The target is a 2Fe-2S ferredoxin-type domain-containing protein from Actinomycetota.

Target sequence: MPDVTYVLADGRELTIDVPCGQSIMDGSVRNNLPGIVAECGGSCSCATCHVYLEESFRDRFDEITDEERDLLEFADGAQPNSRLSCQLIVSQETDGARVVVPMS

Starting nanobody, numbered sequentially along the chain: QVQLVETGGGLVQAGGSLRLSCAASGNDYIPIIEGWYRQAPGKQRELVAAINSGGTTKYADSVQGRFTISRDNAKNAVYLQMNSLTPEDTAVYFCNALLGYLENRSKMTKYWGQGTQVTVSS

Folding the sequences together gives this model.
Amino acid sequence: MPDVTYVLADGRELTIDVPCGQSIMDGSVRNNLPGIVAECGGSCSCATCHVYLEESFRDRFDEITDEERDLLEFADGAQPNSRLSCQLIVSQETDGARVVVPMS
Amino acid sequence: QVQLVETGGGLVQAGGSLRLSCAASGNDYIPIIEGWYRQAPGKQRELVAAINSGGTTKYADSVQGRFTISRDNAKNAVYLQMNSLTPEDTAVYFCNALLGYLENRSKMTKYWGQGTQVTVSS
Repeated sequence: MPDVTYVLADGRELTIDVPCGQSIMDGSVRNNLPGIVAECGGSCSCATCHVYLEESFRDRFDEITDEERDLLEFADGAQPNSRLSCQLIVSQETDGARVVVPMS
Repeated sequence: QVQLVETGGGLVQAGGSLRLSCAASGNDYIPIIEGWYRQAPGKQRELVAAINSGGTTKYADSVQGRFTISRDNAKNAVYLQMNSLTPEDTAVYFCNALLGYLENRSKMTKYWGQGTQVTVSS
């Protein structure tokens, strides 16, 4: 089962098993991790699932879409490695991925 | 299917005002970002204003302070109040919506209206 490491705003790093086909957001929500929220009913409608994806894993996930880019422009602290965690679908190729939860 | 219908375009003298409305048909979707783009003859389509579900707004530099975007959740409509219009604002204005869906939390779909003409005479 692929692992995802979440670097939290308080400095803790938590490594969670996330089944293939689930999103990085799903892993956070199921484990009640702070800093990644699904306030919009889990539909990724408010950019609260914003994370920074470690660059070495960029090509192991689906390419960012224009829709995702548009939503990220409303996110505080957006950077070139910003992604919406609901769009980052876990697979065997993503094993060991690291995401950084933005400081709010 | 969702359809976006713009109203409120027309001819106005420079210095005048117009209010555009965009209504989305249907239900079973969640508004994520709604906004207005415009396209003048011979130019590329450009963002004018956008609003997200939390009420945060963004504006093109050329309209900042003159245009106001707002959303009426009860009427499921988005408005663009355009004040102090100049001939450079003449364009076709398109409503745009990025929508989400409860049944598929990672699905987002972008829809466009057919456009409404705004003409500002000198």

All structures and binding effects here are model predictions, and experiments might show something different.

## Round 1: I32W, S53M and K110R

In the binder's CDR1, Ile32 rested against target Ser45 and Leu71, while Ser53 in CDR2 only grazed Ser45. Lys110 in CDR3 lay along target Glu67 and formed a salt bridge with Asp70. With I32W, S53M and K110R, affinity was estimated to be lower than that of the starting design.

No reliable binding pose emerged, and the mutations were dropped. The larger tryptophan or methionine may have crowded the surface around target Ser45, but neither was tested alone.

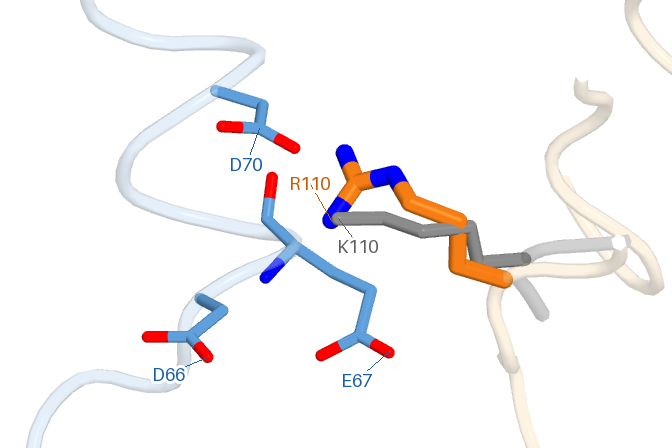
K110R near target Asp66, Glu67 and Asp70, overlaid on the earlier pose, with the old side chain gray, the new one orange and target residues blue. The close-ups each come from a single predicted structure, whose polar contacts are dashed; the discussion ignores those that don't recur across predictions.

## Round 2: N52H and K110R

N52H changed a CDR2 asparagine that leaned on target Phe74, and K110R again replaced the lysine beside target Glu67 and Asp70. Engagement with the target was predicted to intensify, and this variant became the working design.

His52 kept the Phe74 contact, reached target Cys46 and hydrogen-bonded to the backbone of Ser45. Arg110 formed salt bridges with both Glu67 and Asp70, plausibly because its broad guanidinium group could span neighboring carboxylates. Binder Ser106 also gained a hydrogen bond to the target's Cys86 backbone. Either mutation could have driven the gain, but arginine alone seemed unlikely to explain round 1.

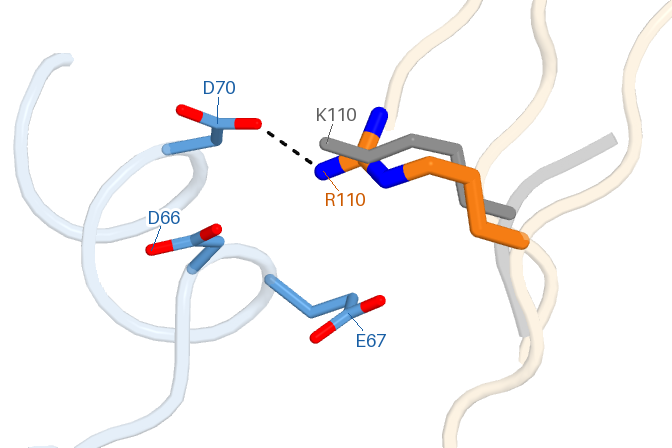
K110R beside target Asp66, Glu67 and Asp70.

## Round 3: S53D and M108K

Binder Ser53 now hydrogen-bonded to the backbone of target Ser45, and Met108 in CDR3 lay against target Glu67, Glu68 and Gln87. S53D with M108K was predicted to be highly unfavorable for binding, and the pair was discarded.

The complex could not be modelled with confidence. Lysine might seem suited to the nearby glutamates, but either new charge may have been costly to strip of water at the interface.

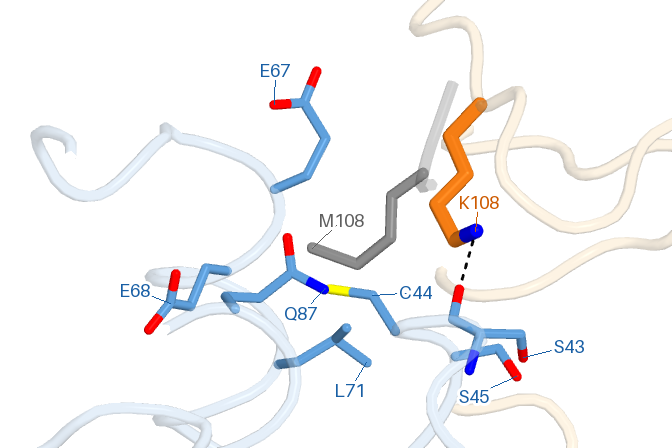
M108K among target residues including Glu67, Glu68, Leu71 and Gln87.

## Round 4: T56I, G100R and R110L

Thr56 in the binder's CDR2 touched target Phe74, Gly100 in CDR3 brushed Ser43, and Arg110 paired with Glu67 and Asp70. Together, T56I, G100R and R110L were predicted to strongly disfavor complex formation, so the working design stayed as it was.

There was no dependable pose to inspect. Leucine could not have made Arg110's salt bridges, a likely cost, though the other mutations may have contributed.

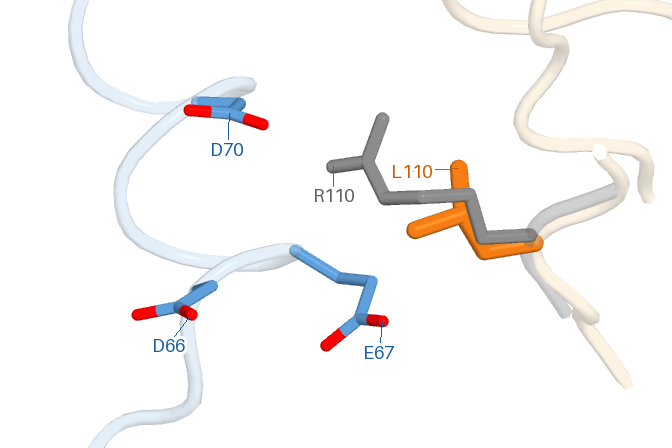
R110L overlaid on the earlier pose, near target Asp66, Glu67 and Asp70.

## Round 5: I33L

I33L altered a CDR1 residue that sat against Asp70, Leu71 and Phe74 on a target helix. The variant's modelled grip was tighter than before, and the mutation was carried forward.

Leu33 touched the same residues, but binder Leu98 and Met108 now also reached target Leu71, with Met108 leaving Glu68. Moving the side-chain branch one carbon outward probably let these hydrophobic residues settle more closely around Leu71.

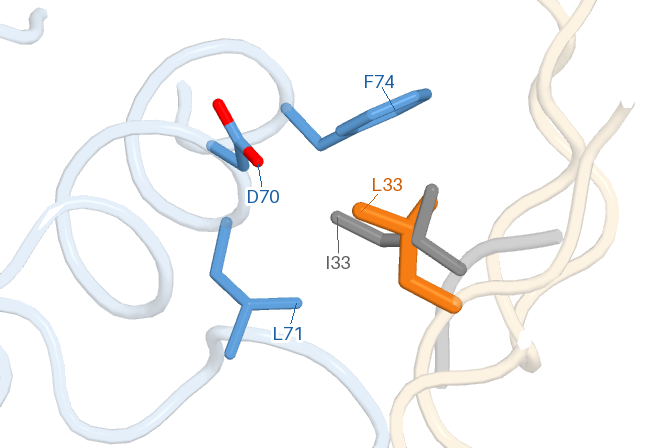
I33L against target Asp70, Leu71 and Phe74.

## Round 6: R105G

R105G removed a CDR3 side chain that lay across target Met25, Gly42 and Ser43. The variant was expected to bind worse than the working design and was set aside.

The binder shifted. Gly105 made a backbone-to-backbone hydrogen bond with target Cys86, while binder Ser106 lost its own bond there. New contacts from binder Ala50 to target Phe74 and from Met108 to Glu68 apparently did not make up for the long arginine, which may have anchored the loop.

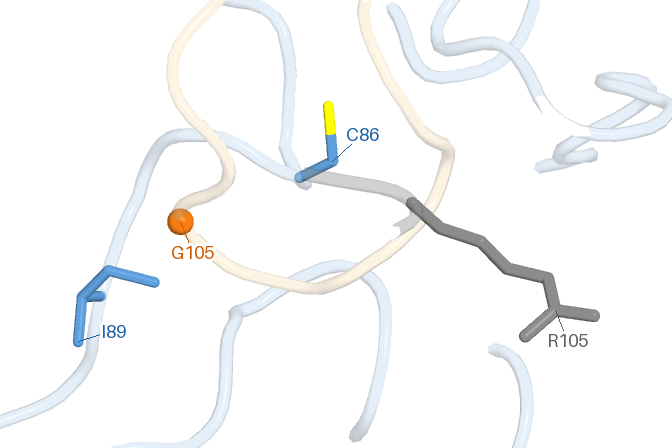
R105G near target Cys86 and Ile89, with the old binder laid onto the new pose.

## Round 7: K107P and M108L

In the binder's CDR3, Lys107 had no lasting target contact, and Met108 touched target Leu71 and Gln87. With K107P and M108L, estimated affinity fell below that of the working design, which was retained.

The pose moved, and Leu108 met target Glu67, Glu68 and Leu71 but not Gln87. Binder Ser106 lost its hydrogen bonds to both Cys86 and Gln87. Proline restricts the backbone and may have bent this stretch away from the target, although this pair could not separate the two mutations.

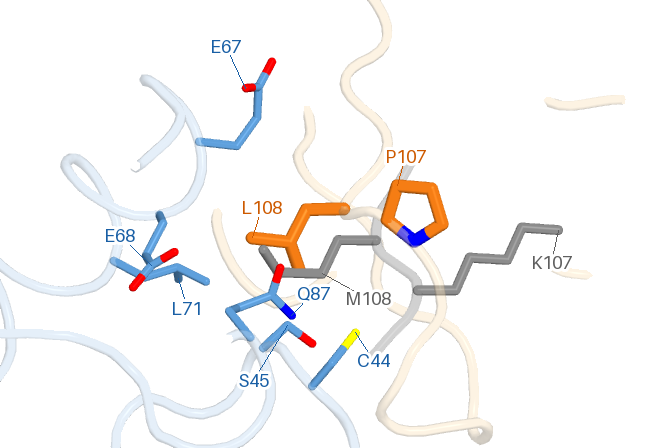
M108L and K107P, with target residues including Glu67, Glu68, Leu71 and Gln87.

## Round 8: S53I and S106A

Binder Ser53 made only glancing contact with target Ser45 and Cys46. Ser106 hydrogen-bonded to the target's Cys86 backbone and, through its own backbone, to Gln87. With S53I and S106A, predicted engagement remained about steady, and the variant was not adopted.

Ile53 just grazed Cys46, and Ala106 kept the backbone bond to Gln87. The serine's bond to Cys86 therefore looked dispensable, unless the isoleucine offset its loss.

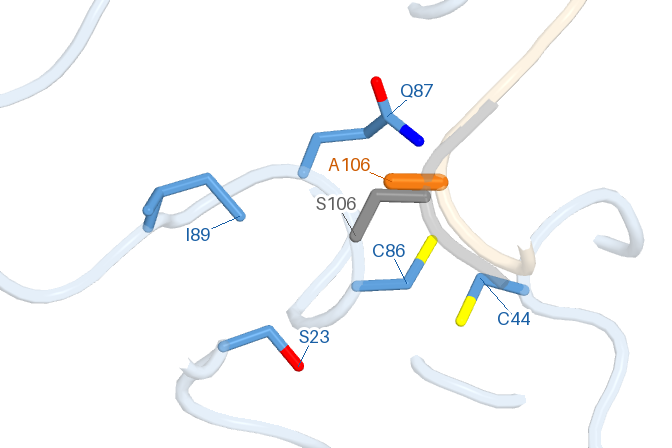
S106A beside target Ser23, Cys44, Cys86, Gln87 and Ile89.

## Round 9: T56K, N104P and R105G

Binder Thr56 touched target Phe74, Asn104 in CDR3 had no stable partner, and Arg105 covered target Met25, Gly42 and Ser43. The combination of T56K, N104P and R105G was unfavorable in the prediction and was not kept.

Lys56 stayed on Phe74 and added a salt bridge to target Asp76. However, the pose shifted and neither Pro104 nor Gly105 held the target. Binder Ser106 lost both hydrogen bonds, and Met108 left Gln87. As in round 6, disturbing CDR3 was the likely cost, and it could have masked a useful lysine.

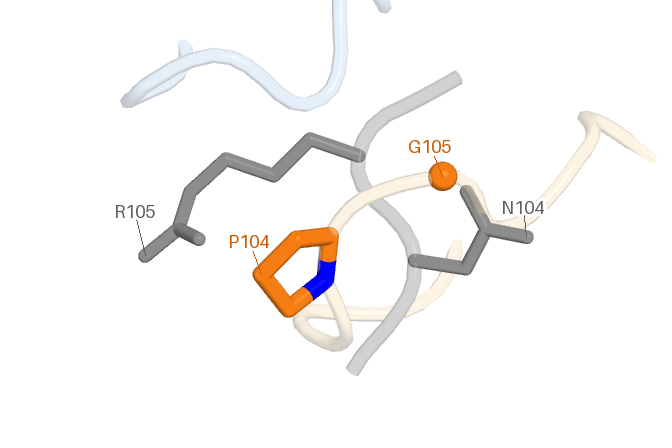
R105G and N104P, with the old binder laid onto the new pose and no target residue close enough to draw.

## Round 10: L98E

L98E replaced a CDR3 leucine nestled against target Glu67 and Leu71. It was predicted to disfavor complex formation sharply and was rejected.

No trustworthy pose was found. The mutation put a carboxylate beside an acidic residue and a hydrophobic one, so both charge repulsion and lost packing were plausible causes.

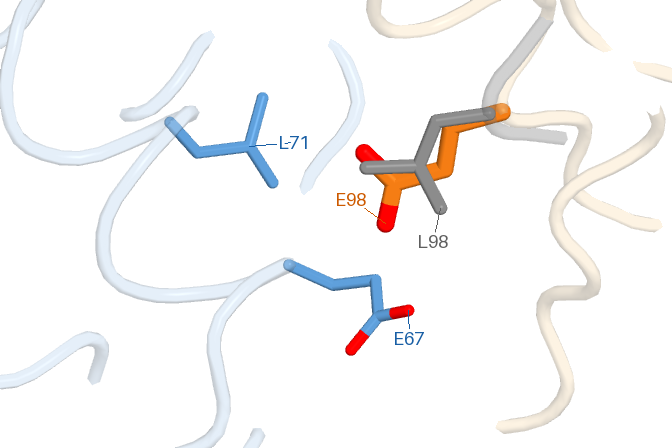
L98E overlaid on the earlier pose, beside target Glu67 and Leu71.

## Round 11: S53Y, L98K and S106L

Binder Ser53 skimmed target Ser45 and Cys46, Leu98 contacted Glu67 and Leu71, and Ser106 bonded to Cys86 and Gln87. After S53Y, L98K and S106L, the modelled grip was far looser, and none was retained.

The model again failed to place the binder convincingly. A charge beside target Leu71 could have been responsible, as could extra bulk at binder position 53 or 106.

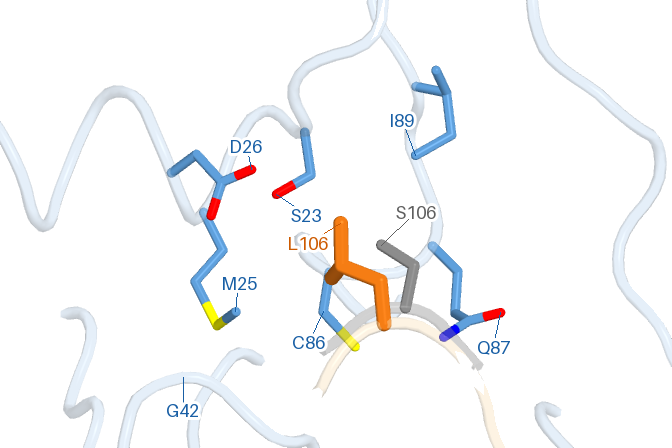
S106L overlaid on the earlier pose, near target residues including Ser23, Met25, Cys86 and Gln87.

## Round 12: H52W

H52W enlarged the CDR2 ring that sat against target Cys46 and Phe74. The variant was expected to bind much worse, so histidine stayed.

No well-defined pose resulted. A site that accepted asparagine and histidine may simply have been too narrow for tryptophan's fused rings.

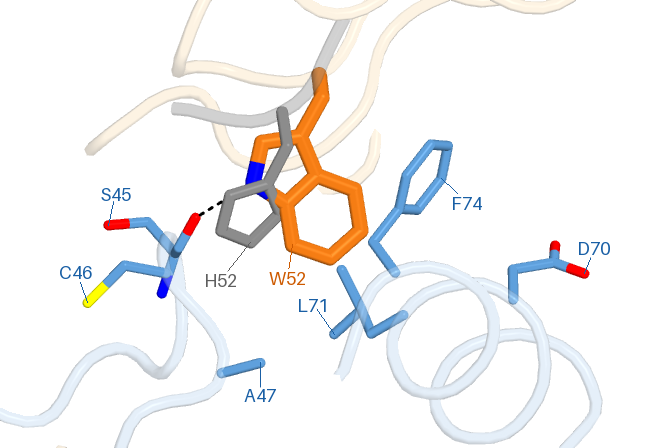
H52W near target residues including Ser45, Cys46, Leu71 and Phe74.

## Round 13: T56K, L98I and M108L

Binder Thr56 rested on target Phe74, Leu98 on Glu67 and Leu71, and Met108 on Leu71 and Gln87. With T56K, L98I and M108L, affinity was estimated to be higher, and this variant became the working design.

Lys56 lay against Phe74, hydrogen-bonded to its backbone and formed a salt bridge with target Asp76. Ile98 and Leu108 preserved their predecessors' contacts. The lysine's new bonds offered the most visible explanation, though no mutation was isolated. The result also pointed to K107P, more than M108L, as the trouble in round 7.

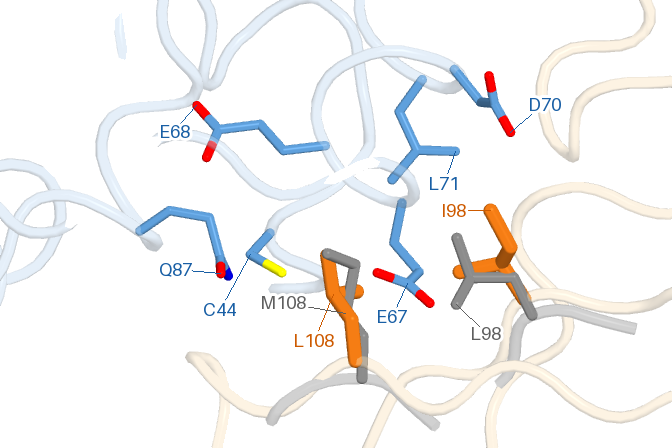
M108L and L98I near target residues including Glu67, Asp70, Leu71 and Gln87.

## Round 14: N104P

N104P, now tried alone, changed a CDR3 residue with no persistent target contact. Predicted engagement faded, and asparagine was kept.

Pro104 did not hold the target either, but binder Arg105 lost target Met25 and Ser106 lost its bond to Cys86. Proline probably acted indirectly, constraining the loop that positioned these neighbors.

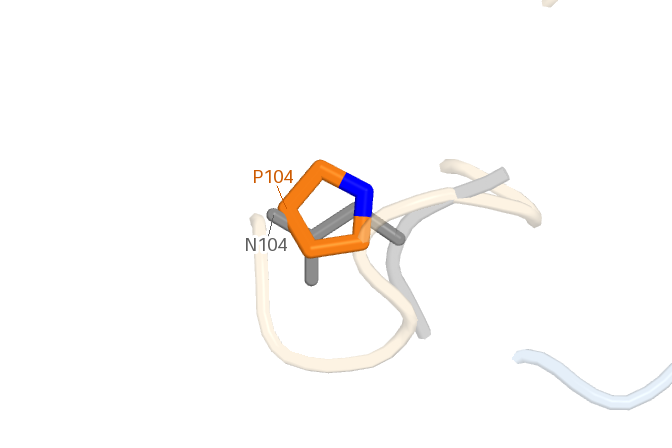
N104P, with no target residue close enough to draw.

## Round 15: G100L

G100L added a side chain at a CDR3 position that by now made no consistent target contact. The computed effect on binding was unfavorable, and the working design was unchanged.

Leu100 reached target Cys44, and binder Leu108 picked up Glu68, but Arg105 again lost Met25 and Ser106 its bond to Cys86. The loop may have needed glycine's small size or backbone freedom more than an extra contact.

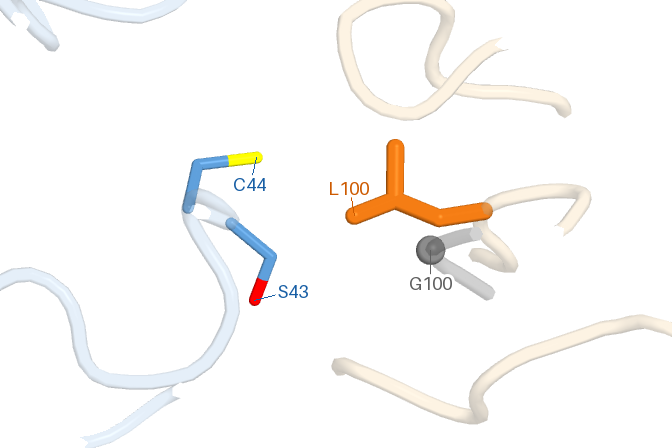
G100L beside target Ser43 and Cys44.

## Round 16: S106V

S106V replaced the binder serine that hydrogen-bonded to target Cys86 and Gln87. It was predicted to disfavor complex formation strongly and was not adopted.

Val106 kept only the backbone bond to Gln87. Binder Ser53 gained a hydrogen bond to the target's Ser45 backbone, but Ile98 lost Leu71 and Arg105 lost Met25. Because alanine had been tolerated in round 8, valine's branched bulk was a likelier cause than the missing hydroxyl.

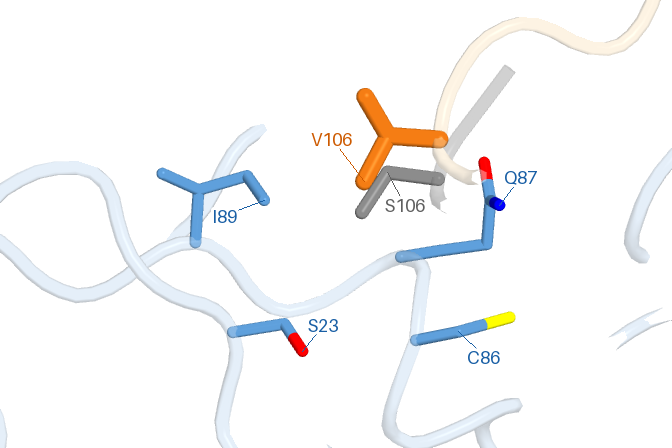
S106V beside target Ser23, Cys86, Gln87 and Ile89.

## The final design

The best design came from round 13 and carried I33L, N52H, T56K, L98I, M108L and K110R. It was predicted to bind far better than the starting nanobody, with moderate confidence in the modelled interface.

Final sequence: QVQLVETGGGLVQAGGSLRLSCAASGNDYIPILEGWYRQAPGKQRELVAAIHSGGKTKYADSVQGRFTISRDNAKNAVYLQMNSLTPEDTAVYFCNAILGYLENRSKLTRYWGQGTQVTVSS

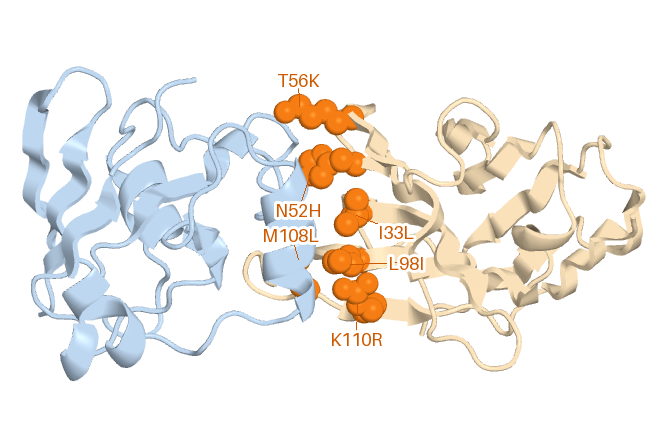
The final complex, with the target pale blue, the binder pale orange and side chains that differ from the start shown as orange spheres.

## What the target wants

The predictions favored aliphatic side chains around target Leu71, supplied by binder Ile32, Leu33, Ile98 and Leu108. Target Phe74 was covered by binder Leu33, His52, Lys56 and Lys58, the last also bonding to the Glu73 backbone. Long, positive side chains suited the acidic residues nearby, with Arg110 pairing with target Glu67 and Asp70, and Lys56 with Asp76.

In CDR3, the predictions also favored Arg105 against target Met25 and Gly42, a small residue at 106 with its backbone bonded to Gln87, and glycine at 100. They argued against tryptophan at 52, glutamate at 98, valine at 106 and proline at 104. Proline at 107, lysine at 98 or 108, and losing the positive charge at 110 also looked risky, though these were tried only alongside other mutations.